Side-chain swaps in a nanobody against a bacterial esterase/lipase

The binder, a nanobody, covered a patch of helices, strands and loops on a bacterial esterase/lipase family protein. All structures and binding changes described here were predicted by computation, not observed.

Target: MSERKPTVVLVHGAFADSSSWNGVVEKLQSHEYPVVAAGNPLRTLTTDAEYVRQFVASIGGPVVLVGHSYGGSVISNAAKGLRNVKALVFVAAFLPDEGESAITLSAKFPGSTLGEALRPVPVTLPDGGQVTDLYIDRARFHDQFAADVAEETTSVLAATQRPVTDAALGEGASAPAWKKARCTPGTCHTSARRSVLGA

Starting design: QVQLVESGGGLVQAGGSLRLSCAASGRTDSILYSGWFRQAPGKEREFVAVVVAVNDNTDYAHSVKGRFTISRDNAKNTVYLQMNSLKPEDTAVYYCAVESYLGKPGGFSYWGQGTQVTVSS

Modelled complex:
């Protein structure tokens, strides 16, 4: 019986892109895990989850899904109906129950911040919906998102951030797949530095 | 930036209903979500309800779920809290609050002055 290593699929949160996983990718590759830092459109929770679900469904072997921040909501919804997902791993992530969103969870629990550092950009979605893209201001990025990271690294992260829509952050979860996931301190209920984007 | 004025508080018998209103003015186009909080004498302020501006998604404190409903009227820039089946333990000062991308860090940036709700047995 062969012990097939699972493909590790890493899903970023708000104000980030796939490169936010570079250190994790390097470590997993050094242990010969297949790994993908998947795209996350950050458009709406439903369409983001479907995007990730379709990608994971295309993988021919077992998968471990990893989500950071808002990406936790994405993988929780995406795992619904997938047969090849062995585990969900939540890193500084939201664990919404049905109807809960990043915004409504942030409103209920202290420790999450949404600062005046946000820059709005109006956007029309492909279905004609009007939403607001939210960016973290470059000058505020270090202290709002990555205070424990060197400034030269955060300058690059600020320049490469992907915006998240208010619709994505405010959309209620449809399926709480995370109830079967492993949950540890720091991977479910995060340090303030990593969970700033949870809102 | 954003100013909030609550109204609709008062004295009501247990089992009764009240509707609170929160009229917003100023940069109301910057509001991401609106909420209601309450504070009873000698207790910490507690979350009651929240509504998301872009899609009207809502959530509630466990103690009020099924009895209270938060809603919005965009034309009037007003948020409501419909309170049904009121109990004496609902007696508190009720505060409207909003989070705005023009506000300060730390969640809800702008707060109203509060309106008293008293539920008698």
């Amino acid at each position: 019986m062969s012990e097939r290593k699972p493909t590790v699929v890493l899903v970023h949160g708000a104000f980030a892109d796939s490169s936010s996983w570079n250190g994790v990718v390097e470590k997993l590759q050094s242990h010969e895990y297949p790994v993908v830092a998947a795209g996350n459109p950050l458009r709406t929770l439903t369409t983001d989850a479907e995007y990730v679900r379709q990608f994971v469904a295309s993988i021919g072997g077992p998968v471990v899904l990893v989500g950071h921040s808002y990406g936790g909501s994405v993988i929780s919804n995406a795992a619904k109906g997938l047969r090849n997902v062995k585990a969900l791993v939540f890193v500084a992530a939201f664990l919404p129950d049905e109807g809960e969103s990043a915004i409504t969870l942030s409103a209920k629990f202290p420790g999450s911040t949404l600062g005046e550092a946000l820059r709005p950009v109006p956007v029309t979605l492909p279905d004609g919906g009007q939403v607001t893209d939210l960016y973290i201001d470059r000058a505020r990025f270090h202290d709002q998102f990555a205070a424990d990271v060197a400034e030269e690294t955060t300058s690059v992260l600020a320049a490469t951030q992907r915006p998240v829509t208010d619709a994505a952050l405010g959309e209620g979860a449809s399926a709480p797949a995370w109830k079967k996931a492993r949950c540890t301190p720091g991977t479910c209920h995060t340090s303030a530095r990593r969970s700033v984007l949870g809102a | 930036q954003v100013q909030l004025v609550e109204s609709g508080g008062g004295l009501v018998q247990a089992g009764g209903s009240l509707r609170l209103s929160c009229a917003a003015s100023g940069r109301t186009d910057s509001i991401l979500y609106s909420g209601w909080f309450r504070q009873a004498p000698g207790k910490e302020r507690e979350f009651v309800a929240v509504v998301v501006a872009v899609n009207d998604n809502t959530d509630y404190a466990h103690s009020v779920k099924g009895r209270f409903t938060i809603s919005r009227d965009n034309a009037k820039n007003t948020v409501y809290l419909q309170m049904n089946s009121l109990k004496p333990e609902d007696t508190a000062v009720y505060y409207c609050a909003v989070e705005s991308y023009l506000g300060k860090p730390g969640g809800f940036s702008y707060w109203g002055q509060g309106t008293q709700v008293t539920v008698s047995s």

Residues are numbered sequentially along each chain, without an antibody numbering scheme. The nanobody's CDR1, CDR2 and framework lay against the target's Ile103, Thr104, Ala107 and Lys108, with CDR2 extending to Asp166, Ala167 and Gly170. CDR3 reached the stretch from Gly115 to Pro120. Each variant was built on the best design so far, the working design, and compared with it. Swapped residues always belong to the binder.

Variant 1. Glycine 107, in CDR3 and grazing the target's Ser112 and Thr113, went to alanine. Predicted affinity was essentially unaltered, so the starting design stayed. The alanine met the target's Pro110 and Gly111, but the binder's Tyr101 left the target's Leu118, perhaps an even trade.

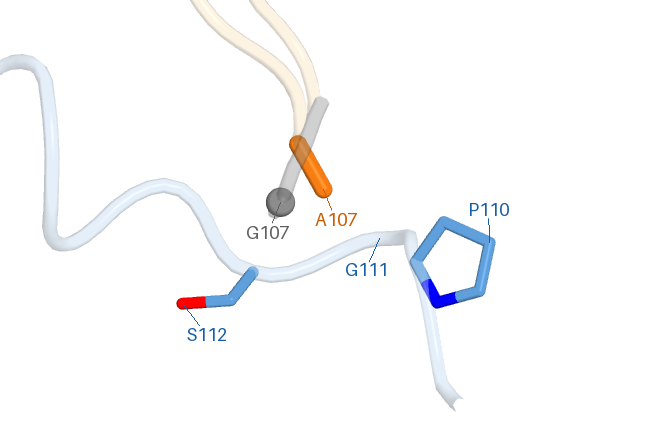
Glycine 107 to alanine near the target's Pro110, Gly111 and Ser112, with the old side chain gray, the new orange and target residues blue. These views use one predicted model apiece and draw its polar contacts as dashes; a bond that most other predictions lack is treated as absent in the text.

Variant 2. Valine 50 in CDR2 went to isoleucine, and in CDR3 glutamate 99 to phenylalanine and glycine 106 to arginine. Val50 had rested on the target's Thr104 and Ala107, Glu99 had no regular partner, and Gly106 brushed Ser112 and Thr113. Modelled binding afterwards was about the same, and none was kept. Ile50 retained the valine's partners, Phe99 met the target's Gly115, and Arg106 reached Gly111 and Glu116, with a backbone hydrogen bond to the latter. These additions brought no evident benefit.

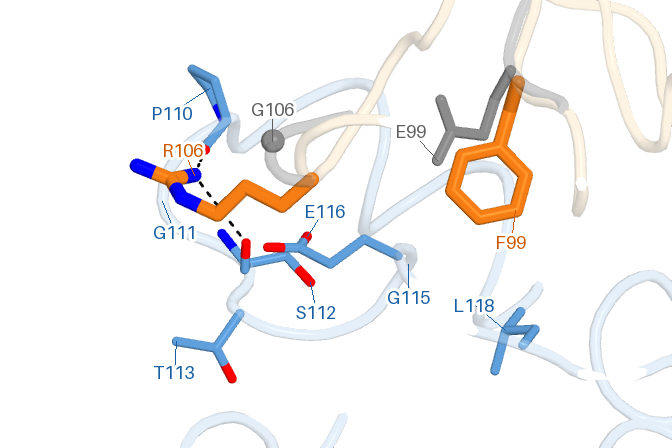
Glycine 106 to arginine and glutamate 99 to phenylalanine, with the target's Gly111, Gly115 and Glu116.

Variant 3. Glycine 103 in CDR3, which skimmed the target's Glu116, became serine. The binder was predicted to bind about as well as before, and the swap was dropped. Serine only brushed the target's Gly115 and Glu116, suggesting a peripheral position.

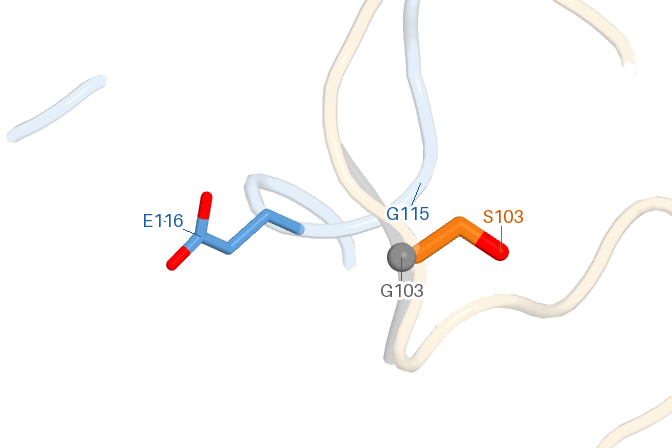
Glycine 103 to serine beside the target's Gly115 and Glu116.

Variant 4. Serine 109 in CDR3, without a lasting target contact, became methionine. This produced a predicted gain in binding and was carried forward. Methionine only grazed the target's Pro110, but the binder's Tyr101 gained the target's Thr132 and Leu134, and its Phe108 moved from the target's Ala107 to Glu116. The benefit may have come from reseating the loop.

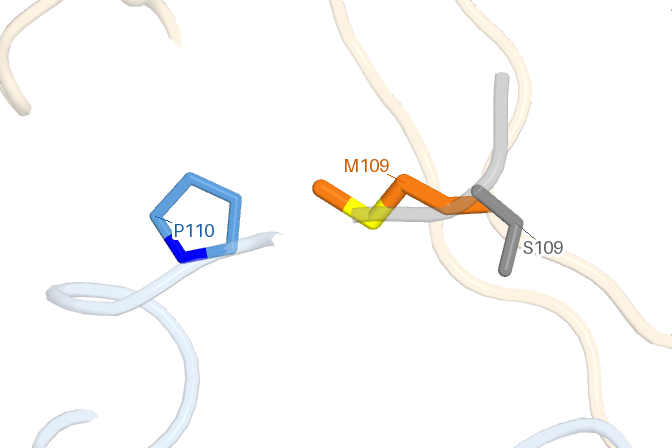
Serine 109 to methionine beside the target's Pro110.

Variant 5. Valine 50 went to tryptophan, glutamate 99 to isoleucine and phenylalanine 108 to serine. Val50 had sat on the target's Thr104 and Ala107, Glu99 now hydrogen-bonded to the backbone of Gly115, and Phe108 lay on Glu116. Predicted affinity was severely compromised, and the set was discarded. The complex could not be placed reliably. Tryptophan may have crowded the helix, but the three effects could not be separated.

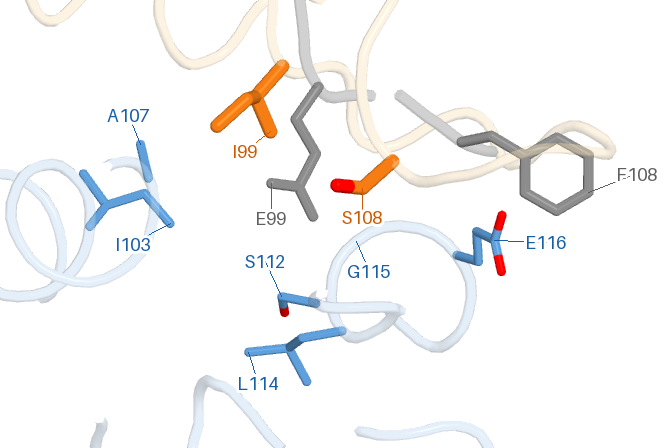
Phenylalanine 108 to serine and glutamate 99 to isoleucine, with the target's Ala107, Gly115 and Glu116.

Variant 6. Glycine 107, now just reaching the target's Glu116, became leucine. Computed binding was much the same, and the working design stood. Leu107 lay against the target's Gly115 and made a main-chain hydrogen bond with it, while the binder's Pro105 reached Arg119 and its Gly106 bonded to the backbone of Leu118. The contacts did not explain the lack of gain.

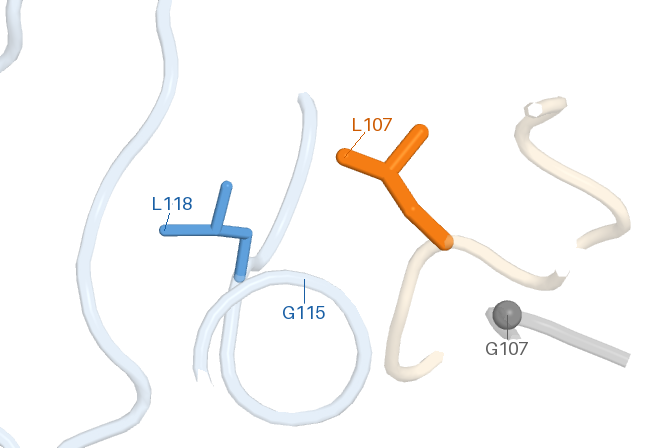
Glycine 107 to leucine with the target's Gly115 and Leu118.

Variant 7. Asparagine 57 in CDR2 went to histidine, and in CDR3 tyrosine 101 to phenylalanine and phenylalanine 108 to histidine. Asn57 had hydrogen-bonded to the target backbone at Gly99 and Gly170. Tyr101 had covered the target's Pro120, Thr132 and Leu134, hydrogen-bonding to Thr132, and Phe108 had rested on Glu116. The binder ended up with similar predicted binding, and nothing was kept. His57 held only the Gly99 bond but gained contact with the target's Gly172, Phe101 covered Leu118, Pro120 and Leu134, and His108 had no settled partner. Gains and losses may have cancelled.

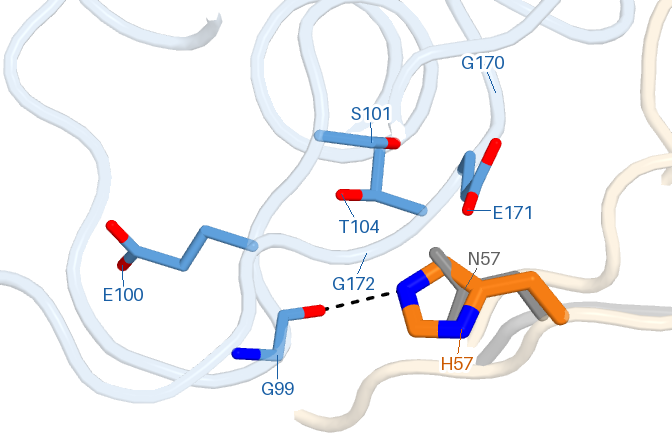
Asparagine 57 to histidine among the target's Gly99, Gly170 and Gly172.

Variant 8. Tyrosine 101 to phenylalanine and phenylalanine 108 to histidine were repeated from the same starting contacts, now with asparagine 55 to threonine in CDR2. Asn55 had hydrogen-bonded to the backbone of the target's Gly170. Together they produced a predicted gain, and all three entered the working design. Thr55 kept that bond and also pressed against Ala167 and Gly170, although the binder's Asn57 lost its own Gly170 bond. Phe101 covered the target's Pro120, Thr132 and Leu134, and His108 met Gly115 and Glu116. Threonine, offering both a hydroxyl and a methyl, plausibly helped, but was never tested alone.

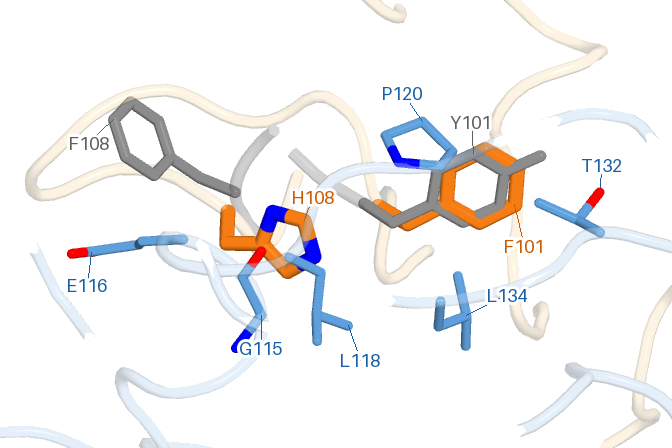
Tyrosine 101 to phenylalanine and phenylalanine 108 to histidine, with the target's Glu116, Pro120, Thr132 and Leu134.

Variant 9. Tyrosine 33 in CDR1 went to alanine, and in CDR3 glutamate 99 to arginine and leucine 102 to glycine. Tyr33 had covered the target's Ile103 and Ala107, Glu99 grazed Gly115, and Leu102 lay on Pro120. Predicted affinity was compromised, and none was retained. Ala33 and Gly102 kept only glancing contacts, while Arg99 hydrogen-bonded to the target backbone at Phe109 and Ser112. The lost nonpolar packing probably outweighed those bonds.

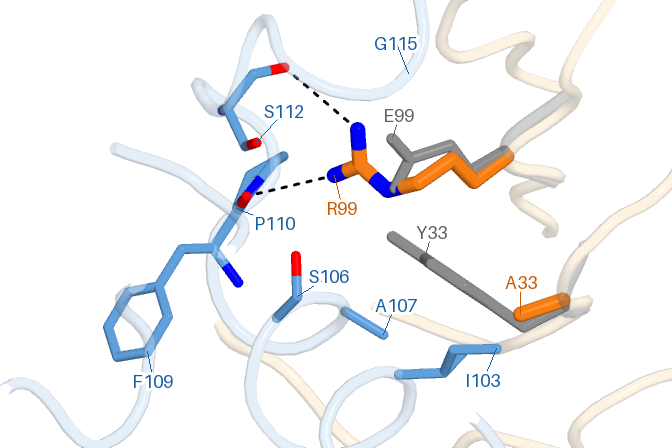
Glutamate 99 to arginine and tyrosine 33 to alanine, with the target's Ile103, Ala107, Phe109 and Ser112.

Variant 10. Glycine 107, still skimming the target's Glu116, again became leucine. Modelled binding was stronger, and the swap was adopted. Leu107 made the same packing and main-chain bond with the target's Gly115 as in variant 6, while the binder's Phe101 left Thr132. Its value apparently depended on the swaps from variant 8, one of them next door at 108.

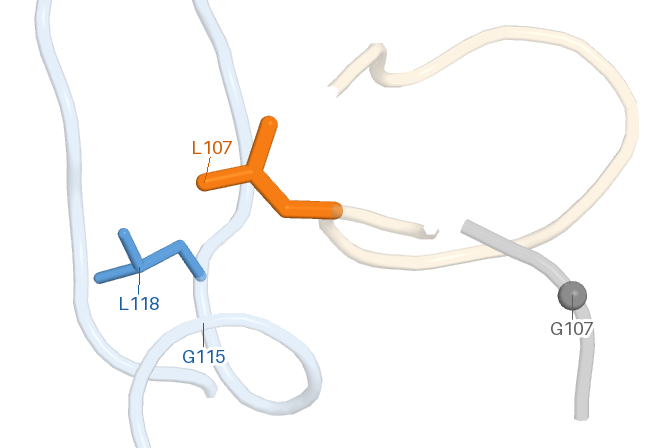
Glycine 107 to leucine by the target's Gly115 and Leu118, with the old binder laid onto the new pose.

Variant 11. Tyrosine 33 went to alanine, serine 34 in CDR1 to methionine and proline 105 in CDR3 to aspartate. Tyr33 had covered the target's Ile103 and Ala107, Ser34 had no regular partner, and Pro105 brushed Glu116 and Arg119. The binder was predicted to bind worse, and the set was dropped. Ala33 scarcely reached Ile103, Met34 found no partner, and Asp105 only skimmed the target's Leu118 to Pro120. Losing the aromatic ring, as in variant 9, was the likeliest cause.

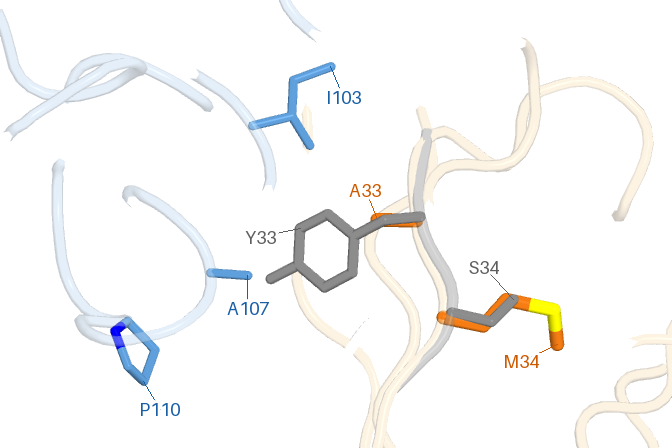
Tyrosine 33 to alanine and serine 34 to methionine near the target's Ile103, Ala107 and Pro110.

Variant 12. Histidine 108, resting on the target's Glu116, became tryptophan. This produced a computed loss in binding, so histidine stayed. Trp108 held no consistent contact, and the binder's Phe47 and Asp59 lost packing on the target's Ala107 and Lys108, respectively. The larger ring may have shifted the whole nanobody.

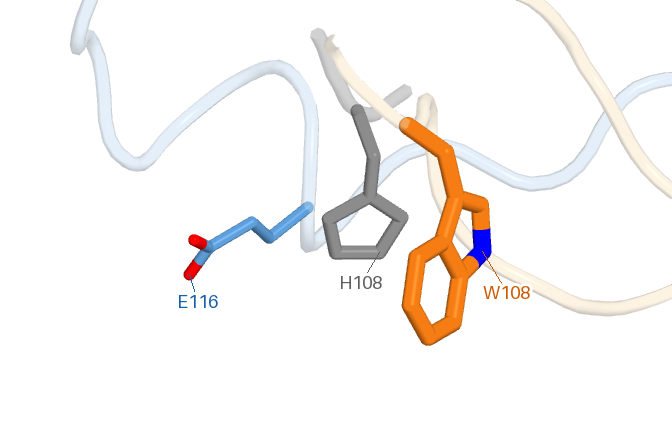
Histidine 108 to tryptophan near the target's Glu116.

Variant 13. Proline 105, lightly touching the target's Glu116 and Arg119, went to aspartate alone. Predicted affinity was about unaltered, and proline remained. Asp105 skimmed the target's Leu118 to Pro120 without forming a salt bridge to Arg119. This pointed to the CDR1 swaps as the source of the loss in variant 11.

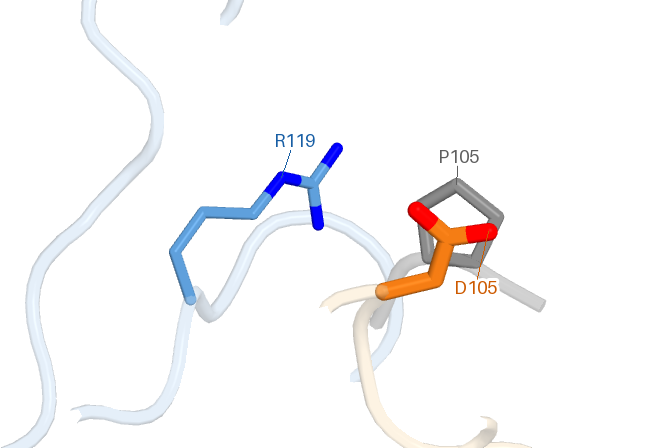
Proline 105 to aspartate near the target's Arg119.

Variant 14. Leucine 107, packed and hydrogen-bonded against the target's Gly115, became lysine. Modelled binding was weaker, so leucine was kept. Lys107 had no stable partner, and the binder's Phe47 and Phe101 left the target's Ala107 and Leu118, respectively, although Phe101 regained Thr132. A flexible, charged side chain probably seated the loop less well.

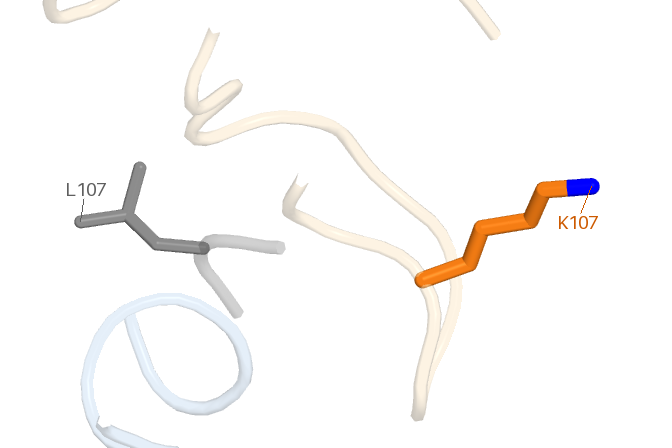
Leucine 107 to lysine, with the old binder laid onto the new pose and no target residue close enough to draw.

Variant 15. Tyrosine 33, over the target's Ile103 and Ala107, became arginine. The binder was predicted to bind far worse, and tyrosine stayed. No dependable binding geometry emerged. A charge against this nonpolar patch was probably costly, consistent with the losses in both variants carrying alanine here.

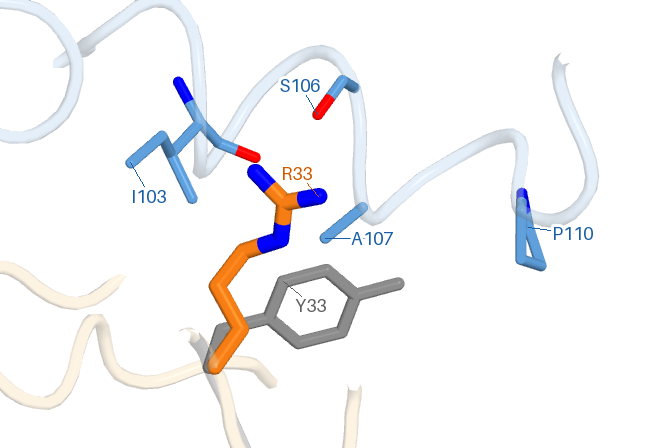
Tyrosine 33 to arginine near the target's Ile103, Ser106, Ala107 and Pro110, with the variant laid onto the earlier design's pose.

Variant 16. Alanine 53 in CDR2, with no persistent target contact, became threonine. This produced no appreciable change in predicted binding and was not kept. Threonine likewise found no partner, so the position probably contributed little directly.

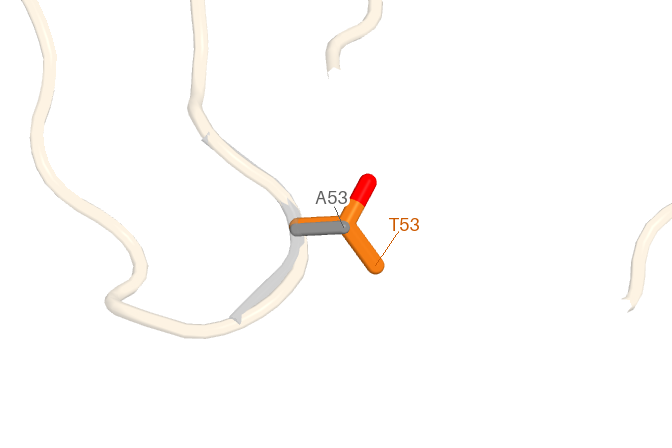
Alanine 53 to threonine, with no target residue close enough to draw.

The best design overall was variant 10, carrying Thr55, Phe101, Leu107, His108 and Met109. It was predicted to bind far better than the start, with a confidently modelled interface.

Final design: QVQLVESGGGLVQAGGSLRLSCAASGRTDSILYSGWFRQAPGKEREFVAVVVAVTDNTDYAHSVKGRFTISRDNAKNTVYLQMNSLKPEDTAVYYCAVESFLGKPGLHMYWGQGTQVTVSS

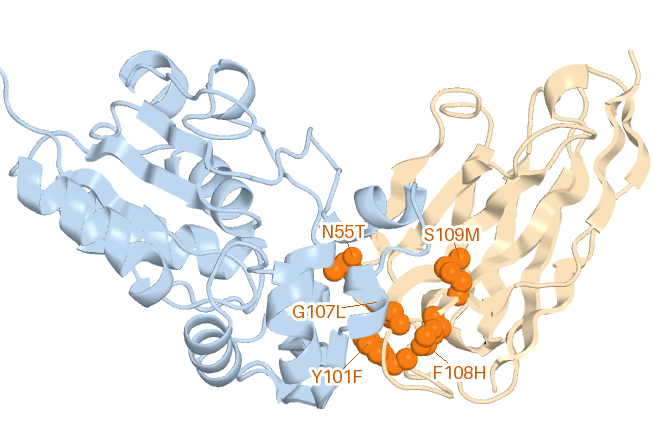
The final complex, with the target pale blue, the binder pale orange and side chains differing from the start as orange spheres.

The predictions favored nonpolar cover over the target's Ile103, Thr104 and Ala107, supplied by the binder's Leu32, Tyr33, Phe47, Val50 and Val52. Tyr33 had the strongest support, since every variant replacing it lost predicted binding. Beside this core, the binder's Asp59 formed a salt bridge with the target's Lys108 despite lying near Glu100, though it was never varied. The binder's Thr55 and Asn57 offered compact polar groups to the target backbone at Gly170 and Gly99.

In CDR3, the predictions favored an aromatic at 101 over the target's Leu118, Pro120 and Leu134, leucine at 107 against Gly115, a modest ring at 108 on Glu116, and methionine at 109 by Pro110. Leucine helped only once Thr55, Phe101 and His108 were present, so these choices were best judged together. The predictions argued against a charged or small residue at 33, lysine at 107 and tryptophan at 108, and cast doubt on tryptophan at 50. Single swaps at binder positions 53, 103 and 105 made little difference.